# A nanobody against the helical flank of ZnuC

The surface we are going to look at lay across two helices and their neighboring loops, where acidic side chains mingled with arginines and leucines. It belonged to ZnuC, the ATP-binding protein of a zinc importer from Urinicoccus, and the binder covering it was a 125-residue nanobody. All structures and binding effects here were computed, and none was measured in an experiment.

The target sequence: MTALSIKNLTFSYGDQDLLRDLSMEVQKGDLALLLGENGSGKSTLLKCILGLLPYQGQIKIFDREVTKNMDLSSISYVPQQGDQINLSFPINVLEYVLLGLYQSFNFFKQPSRTNKARALDILEDLGLASLASQPVQTLSGGQRQRVFIAQALVKNPRLLILDEPTVGIDSHHLASFKELLAQLRGDRDLTILMVTHDPDFKNLPDAQVYMLSRGVLSHG

The starting nanobody: QVQLVESGGGSVQAGGSLRLSCAASGNTSSVKSYGWFRQGPGKEREGVASIRTGSGDTYYTDSVKGRFTISQDNAKNTIYLQMNSLKPEDTAMYFCAGKDKSSLGRLRPDKYDYWGRGTQVTVSS

Folding the sequences together gives this model.
């Protein structure tokens, strides 16, 4: 079963051709890596996939066409660190993860004991349980990235999109991050699309690798 | 340190229902998740449903979604699997399992630490 299908995707902004006749497929439960240097069109492609840009061609997620009105409940997007929500507020880790359930709240809805327990379970799965009461600002870059992933996972998505998730993680922790990706895929029947410029991920086991260069995609 | 005993198996016609029970005893306060697994003739053991003890969060394999419901009664240390709209392909030995660690792998048999002996479910056409 296909999780993401892109056929003949073209997008131009003004007189710049940012994406040119791009096609790719990601199967359910797969890890797909989109490798490309800055300026290659990675962010533009992600915006098209999320229904935020008008494109030519076809994009389907779990066999449903991408539209601006599509149900996003099964999709979580983790932007690059530094593009996240302003963390100047003294929000702690547990509170931040609970924000991942915010779009299902209405005016009278408050975090329940069940929702708090779900957030704590995710934190435990990601090795963050002891940090639940700590301010997010005090965490290392690697710890913060895991908190952002926890927040993305708390609604139990089917597709997780990671935009430059290793920026701010030192080289000693990259192996741990690679293991986390493999575990997340196996545990949650989760499809993962990761966008990065780091060539060290080129050899990640069992990953579908795509190369993006100046708006043109090749299969690595 | 954790013992799991299944009950409620048996024979039923297609379209019928069964409710499996798993009585847990021993050091059950350490268990982070319980799961139901099944093994058909000549097949590998596969995950069916799981429940986290803290949150009550549940997860199901695709073939049983909407038909099976996992639940827990913490006061009785008992985990249930309500099986509705049973099909012949649901015929299998059903096992209750538990794990202590918050490790990933909610439906992966290799991630579970404690196992019951199983109860047979047979669905006839």
């Amino acid at each position: 079963m296909t999780a993401l299908s892109i056929k003949n995707l073209t997008f131009s902004y003004g007189d710049q051709d940012l994406l040119r006749d791009l096609s790719m497929e990601v199967q359910k439960g797969d890890l797909a890596l989109l490798l490309g240097e800055n300026g290659s069109g990675k962010s533009t492609l992600l915006k098209c996939i999320l229904g935020l840009l008008p494109y030519q061609g076809q994009i389907k997620i779990f066999d449903r066409e991408v539209t601006k009105n599509m149900d996003l409940s099964s999709i979580s997007y983790v932007p690059q660190q530094g593009d996240q929500i302003n963390l100047s507020f003294p929000i702690n880790v547990l509170e931040y993860v609970l924000l991942g359930l915010y779009q299902s709240f209405n005016f009278f809805k408050q975090p329940s004991r069940t929702n708090k327990a779900r957030a704590l379970d995710i934190l435990e799965d990601l090795g963050l349980a002891s940090l639940a009461s700590q301010p997010v600002q005090t965490l290392s870059g690697g710890q913060r990235q895991r908190v952002f992933i926890a927040q993305a996972l708390v609604k139990n998505p089917r597709l997780l999109i990671l935009d430059e998730p290793t920026v701010g993680i030192d080289s000693h922790h990259l192996a741990s991050f690679k293991e986390l990706l493999a575990q997340l895929r196996g545990d949650r029947d989760l499809t993962i699309l990761m966008v990065t410029h780091d060539p060290d991920f080129k050899n990640l086991p069992d990953a579908q690798v795509y190369m993006l260069s100046r708006g043109v995609l090749s299969h690595g | 340190q954790v013992q799991l005993v299944e009950s409620g198996g048996g024979s039923v016609q297609a379209g019928g229902s069964l409710r499996l029970s798993c009585a847990a005893s021993g050091n059950t306060s350490s268990v982070k998740s319980y799961g139901w697994f099944r093994q058909g003739p000549g097949k590998e053991r596969e995950g069916v449903a799981s429940i986290r003890t803290g949150s009550g969060d549940t997860y199901y394999t695709d073939s049983v979604k909407g038909r099976f419901t996992i639940s827990q009664d913490n006061a009785k240390n008992t985990i249930y699997l309500q099986m509705n709209s049973l099909k012949p392909e649901d015929t299998a030995m059903y096992f209750c399992a538990g794990k202590d660690k918050s490790s990933l792998g909610r439906l992966r048999p290799d991630k579970y630490d404690y196992w019951g002996r199983g109860t047979q479910v047979t669905v006839s056409s």

I number residues sequentially along each chain, without an antibody scheme. At the start, the binder's K32 in CDR1 and R52 in CDR2 formed salt bridges with the target's E124 and D125, respectively. From CDR3, L104 rested against the target's D125, Q183, L184 and D187. I compare each variant with the best design up to that point, the incumbent.

## R52K+G54R

We begin in CDR2. The binder's R52 lay against the target's D121 and paired with D125, while G54 only grazed the target's A117.

In the models, R52K+G54R appeared to boost binding greatly, and this variant became the incumbent. K52 kept the old contacts. R54 stretched along the target's A117, L120 and D121 and formed salt bridges with D121 and E124. An added positive charge beside this acidic helix plausibly helped, although neither edit was tried alone.

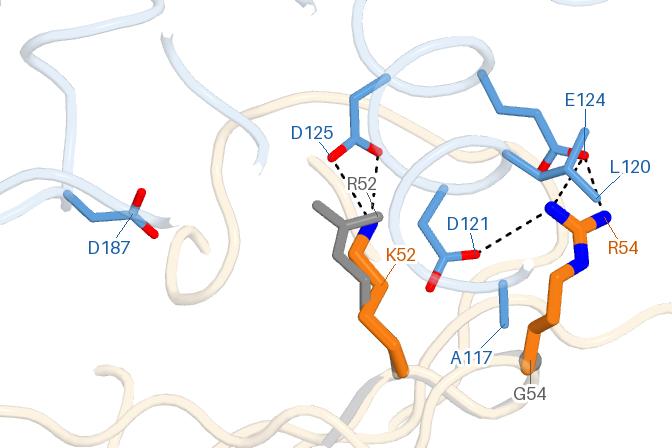
R52K+G54R, with old side chains in gray, new ones in orange, and target residues including D121, E124 and D125 in blue. These views use one predicted model apiece and draw its polar contacts as dashes; the text counts only contacts that most of the models share.

## L104S

Over in CDR3, serine replaced L104, which had nestled among the target's D125, L126, Q183 and L184.

The short version for L104S: much worse predicted binding. The serine made a hydrogen bond to the backbone of Q183 but gave up the packing. Presumably one polar contact could not repay the loss of buried hydrophobic surface.

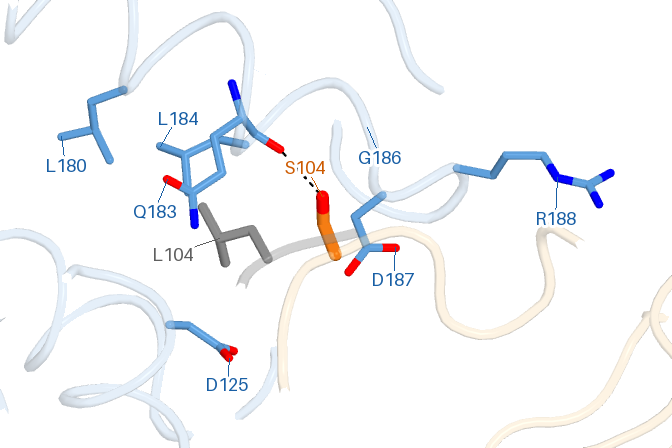
L104S beside the target's D125, Q183 and L184.

## S55N+D57P+L104Y+R108N

This variant altered two loops. In CDR2, S55 touched the target's A117 and R118 and hydrogen-bonded to D121, while D57 paired with R118. In CDR3, L104 occupied its hydrophobic patch and R108 held the target's D187 through its backbone.

With all four edits in the binder, predicted affinity fell sharply. The nanobody shifted: N55 lost steady contact, P57 packed on the helix without a salt bridge, Y104 reached the target's I122, L153 and L190, and N108 moved to G186. The binder's R54 also lost its bridge to D121. The new contacts apparently did not make up for the old, but I can't blame any single edit.

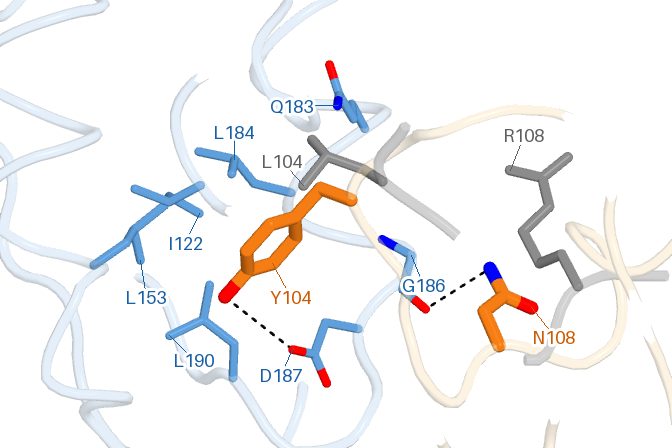
L104Y+R108N with target residues including I122, L153, G186 and D187.

## D57E

Here the binder's D57, the partner of the target's R118, grew by one methylene.

By the calculations, D57E appeared to be neutral, and the incumbent stayed. Glutamate kept both the packing and the salt bridge, which suggested that either length of acid could serve.

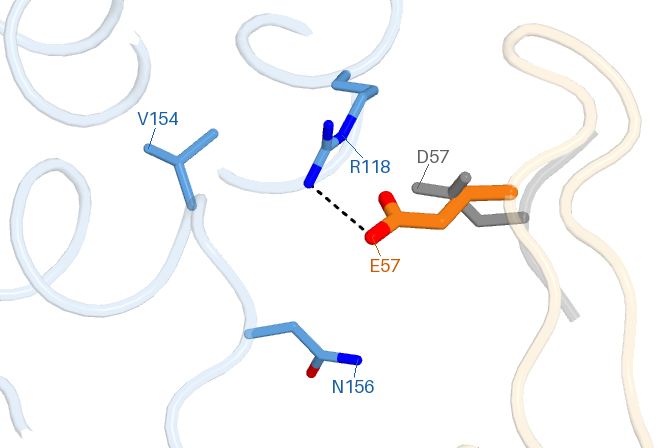
D57E with the target's R118, V154 and N156.

## L104A

Back in CDR3, alanine replaced the leucine that lay against the target's D125, L126, Q183 and L184.

The prediction for L104A, in brief: much weaker binding. Alanine merely brushed the target's Q183 and D187. Together with the serine result, this suggested that the position needed enough bulk to reach the target's leucines.

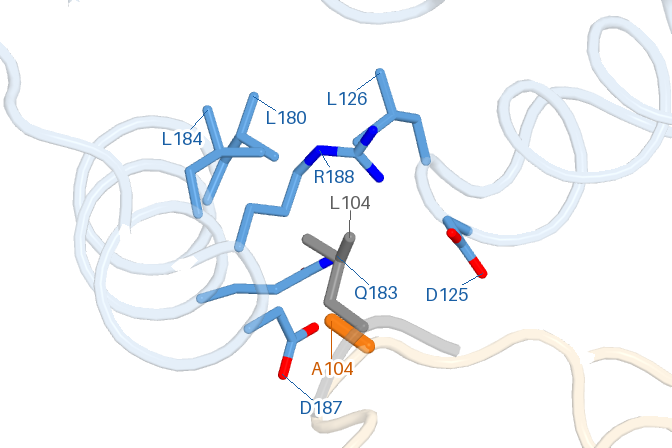
L104A among the target's D125, L126, Q183 and L184.

## D100L

The binder's D100, also in CDR3, had no lasting contact with the target.

When leucine went in, modeled affinity rose, and D100L joined the incumbent. L100 made no lasting contact either. Elsewhere, the binder's S55 gained a backbone hydrogen bond to the target's D121, and framework D62 paired with the target's K28. Removing a negative charge may have suited an acidic target or reshaped the loop, but the contacts did not settle the cause.

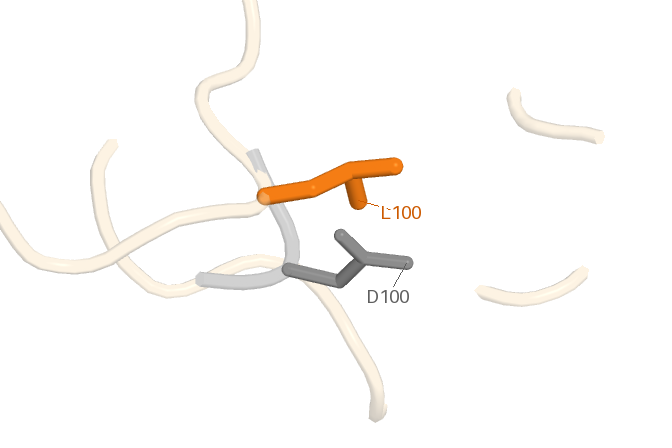
D100L, with no target residue near enough to draw.

## T58A+K99E

These edits changed T58 in CDR2 and K99 in CDR3, neither of which steadily touched the target.

In the models, T58A+K99E appeared to leave binding about the same, and the pair was not kept. Both new residues stayed clear of the target, which may be why even a charge reversal passed quietly.

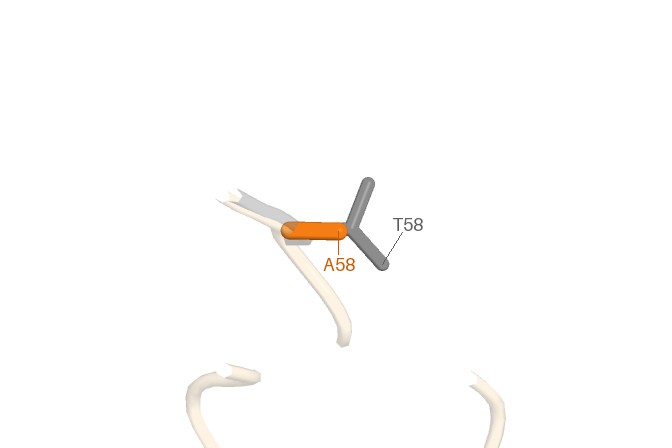
T58A, with no target residue within drawing distance.

## L107F

In CDR3, L107 used its backbone to hydrogen-bond with the target's D187. This variant gave it an aromatic ring.

The short version for L107F: far worse expected binding. F107 lost that bond and only skimmed the target's D189. The binder's L104 also came away from L126, and its R106 from D125. In this sequence background, the ring seemed to unsettle the loop.

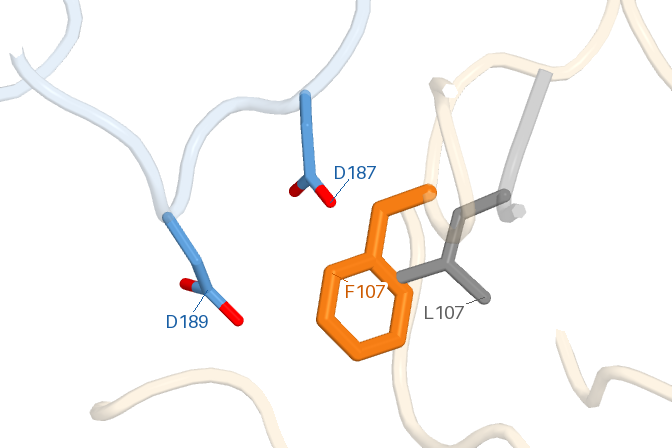
L107F near the target's D187 and D189.

## T58P+K99E+G105Y+L107F

Of these four binder positions, T58 and K99 had no steady partner, G105 just reached the target's D187, and L107 made its backbone bond to that same aspartate.

With the four edits together, predicted affinity rose, and all were carried forward. P58 and E99 remained out of contact. Y105 lay across the target's Q183, G186 and D187, while F107 kept the backbone bond and packed against D187. The binder's R106 traded its bridge to D125 for a hydrogen bond to N156.

Notice that L107F had been costly alone. Perhaps the tyrosine settled the loop in a shape that accommodated it, though no variant isolated that effect.

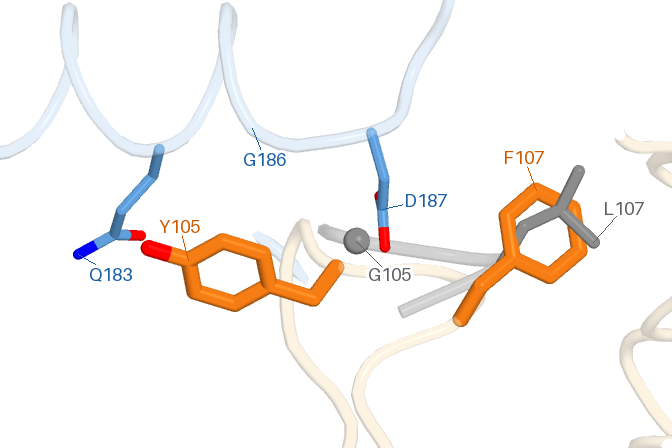
G105Y+L107F beside the target's Q183, G186 and D187.

## L104D+R106D

Next came two aspartates in CDR3. One replaced L104 on its hydrophobic patch. The other replaced R106, which hydrogen-bonded to the target's N156, D187 and R188.

By the calculations, L104D+R106D appeared to compromise binding severely. The nanobody could not be placed reliably, so I have no new contacts to describe. A reasonable guess is that it lost hydrophobic packing while bringing two negative charges toward the target's D125 and D187.

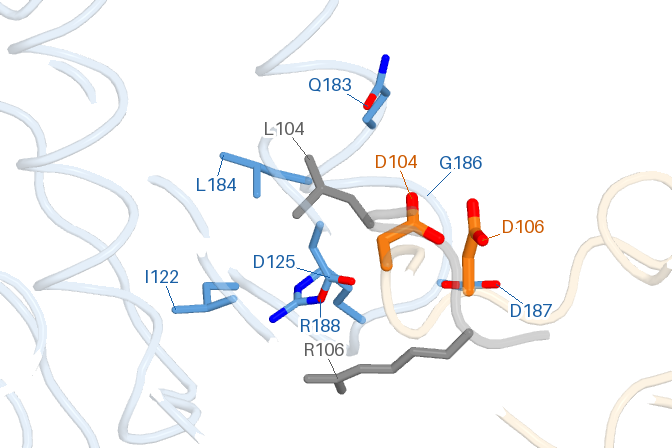
L104D+R106D laid onto the incumbent's pose, with the target's D125, L184, D187 and R188.

## K52I

In CDR2, K52 rested on the target's D121 and formed a salt bridge with D125.

The prediction for K52I, put simply: much poorer binding. Isoleucine lost the bridge and hardly reached D121, and the neighboring R54 and S55 lost packing on the helix. Arginine and lysine had both made that bridge, so a long, positive side chain probably mattered here.

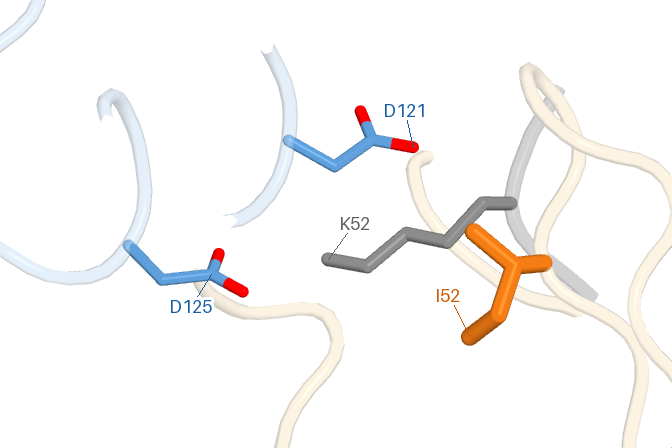
K52I beside the target's D121 and D125.

## R106E

This edit reversed the charge of the binder's R106, which made its three hydrogen bonds while lying against the target's similarly charged R188.

With glutamate there, computed affinity fell steeply. You might have expected a salt bridge to R188, but E106 found no stable partner, and L104, Y105 and F107 each lost a target contact. Repulsion from the target's D187 may have outweighed any attraction to R188.

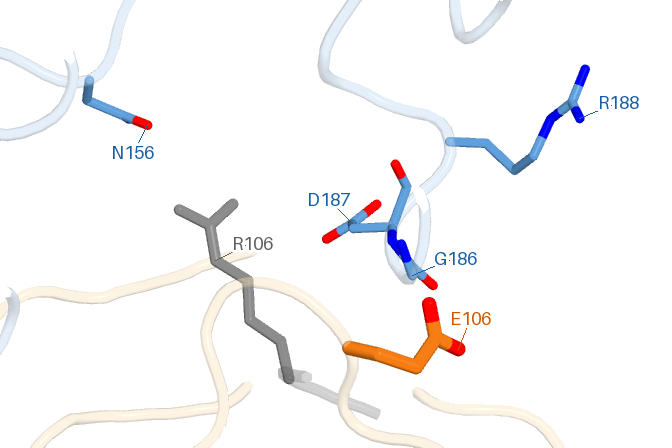
R106E with the target's N156, G186, D187 and R188.

## S102R+R106Q

In CDR3, S102 touched the target's E124 and hydrogen-bonded to D125, while R106 engaged the target's loops at N156, D187 and R188.

In the models, S102R+R106Q appeared to weaken binding greatly. R102 formed salt bridges with D121 and D125, but the binder's K52 lost its hold on both, and Q106 only grazed D187. The new arginine may simply have displaced the lysine, although its effect could not be separated from the loss of R106.

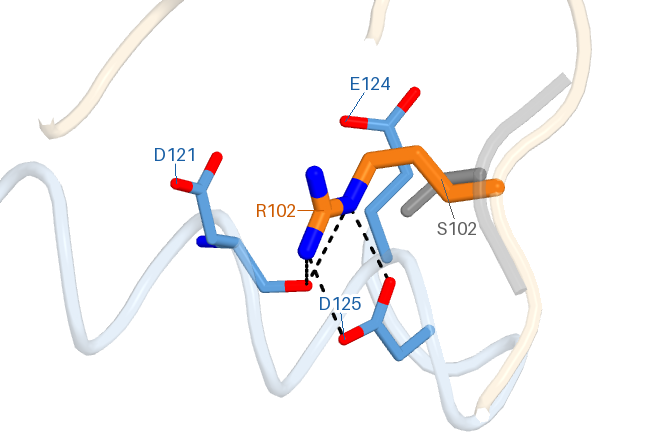
S102R beside the target's D121, E124 and D125.

## R54Y+D57T+Y105W+R106T

In CDR2, R54 bridged to the target's D121 and E124, and D57 to R118. In CDR3, Y105 covered the target's Q183, G186 and D187, next to the hydrogen bonds of R106.

The short version for these four edits: far weaker predicted binding. No trustworthy arrangement of the complex emerged. Stripping polar contacts from both loops was a plausible cause, but each edit's share remained unknown.

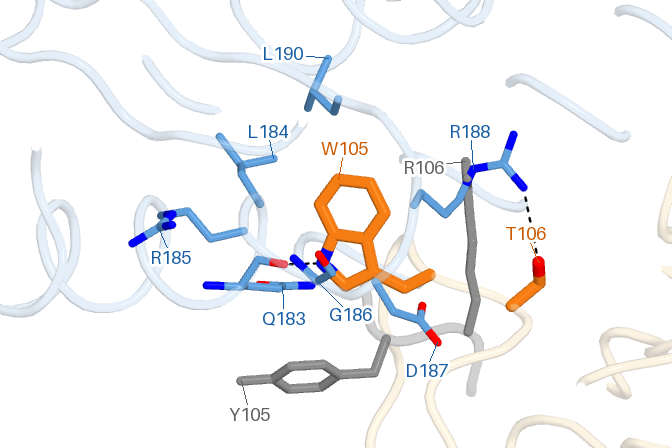
Y105W+R106T with target residues including Q183, G186, D187 and R188.

## What the predictions favored

The best design carried R52K+G54R+T58P+K99E+D100L+G105Y+L107F. It was predicted to bind far better than the start, with a confidently modeled interface.

Its sequence: QVQLVESGGGSVQAGGSLRLSCAASGNTSSVKSYGWFRQGPGKEREGVASIKTRSGDPYYTDSVKGRFTISQDNAKNTIYLQMNSLKPEDTAMYFCAGELKSSLYRFRPDKYDYWGRGTQVTVSS

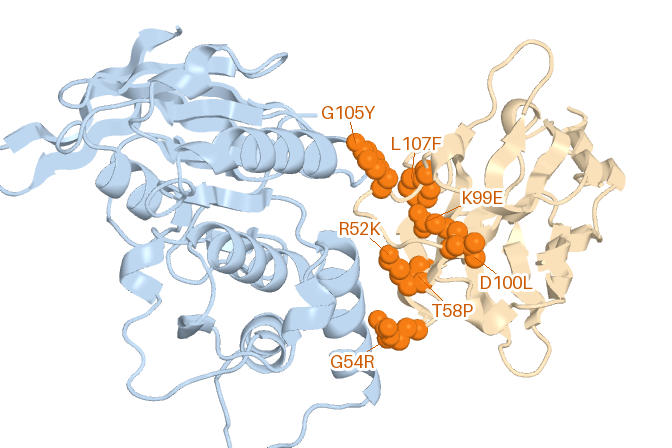
The whole final complex, with the target in pale blue, the binder in pale orange, and side chains that differ from the start as orange spheres.

Along the target's acidic helix, the predictions favored matching charges. That meant long, positive side chains at binder positions 52 and 54, facing D121, E124 and D125, and an acid of either length at 57, facing R118. The binder's small S55 and S102 added hydrogen bonds.

In CDR3, they favored leucine at 104, against the target's L126 and L184, and arginine at 106, beside N156 and R188. Aromatic residues at 105 and 107 fitted around the target's D187, though the evidence supported them only within a combined change. Leucine was preferred to aspartate at 100, even without direct contact.

The models argued against shrinking 104, removing the charge at 52, putting an acid at 106, or adding F107 alone. They also suggested checking what each new contact displaces, since extra packing and fresh salt bridges both turned up in variants predicted to bind much worse.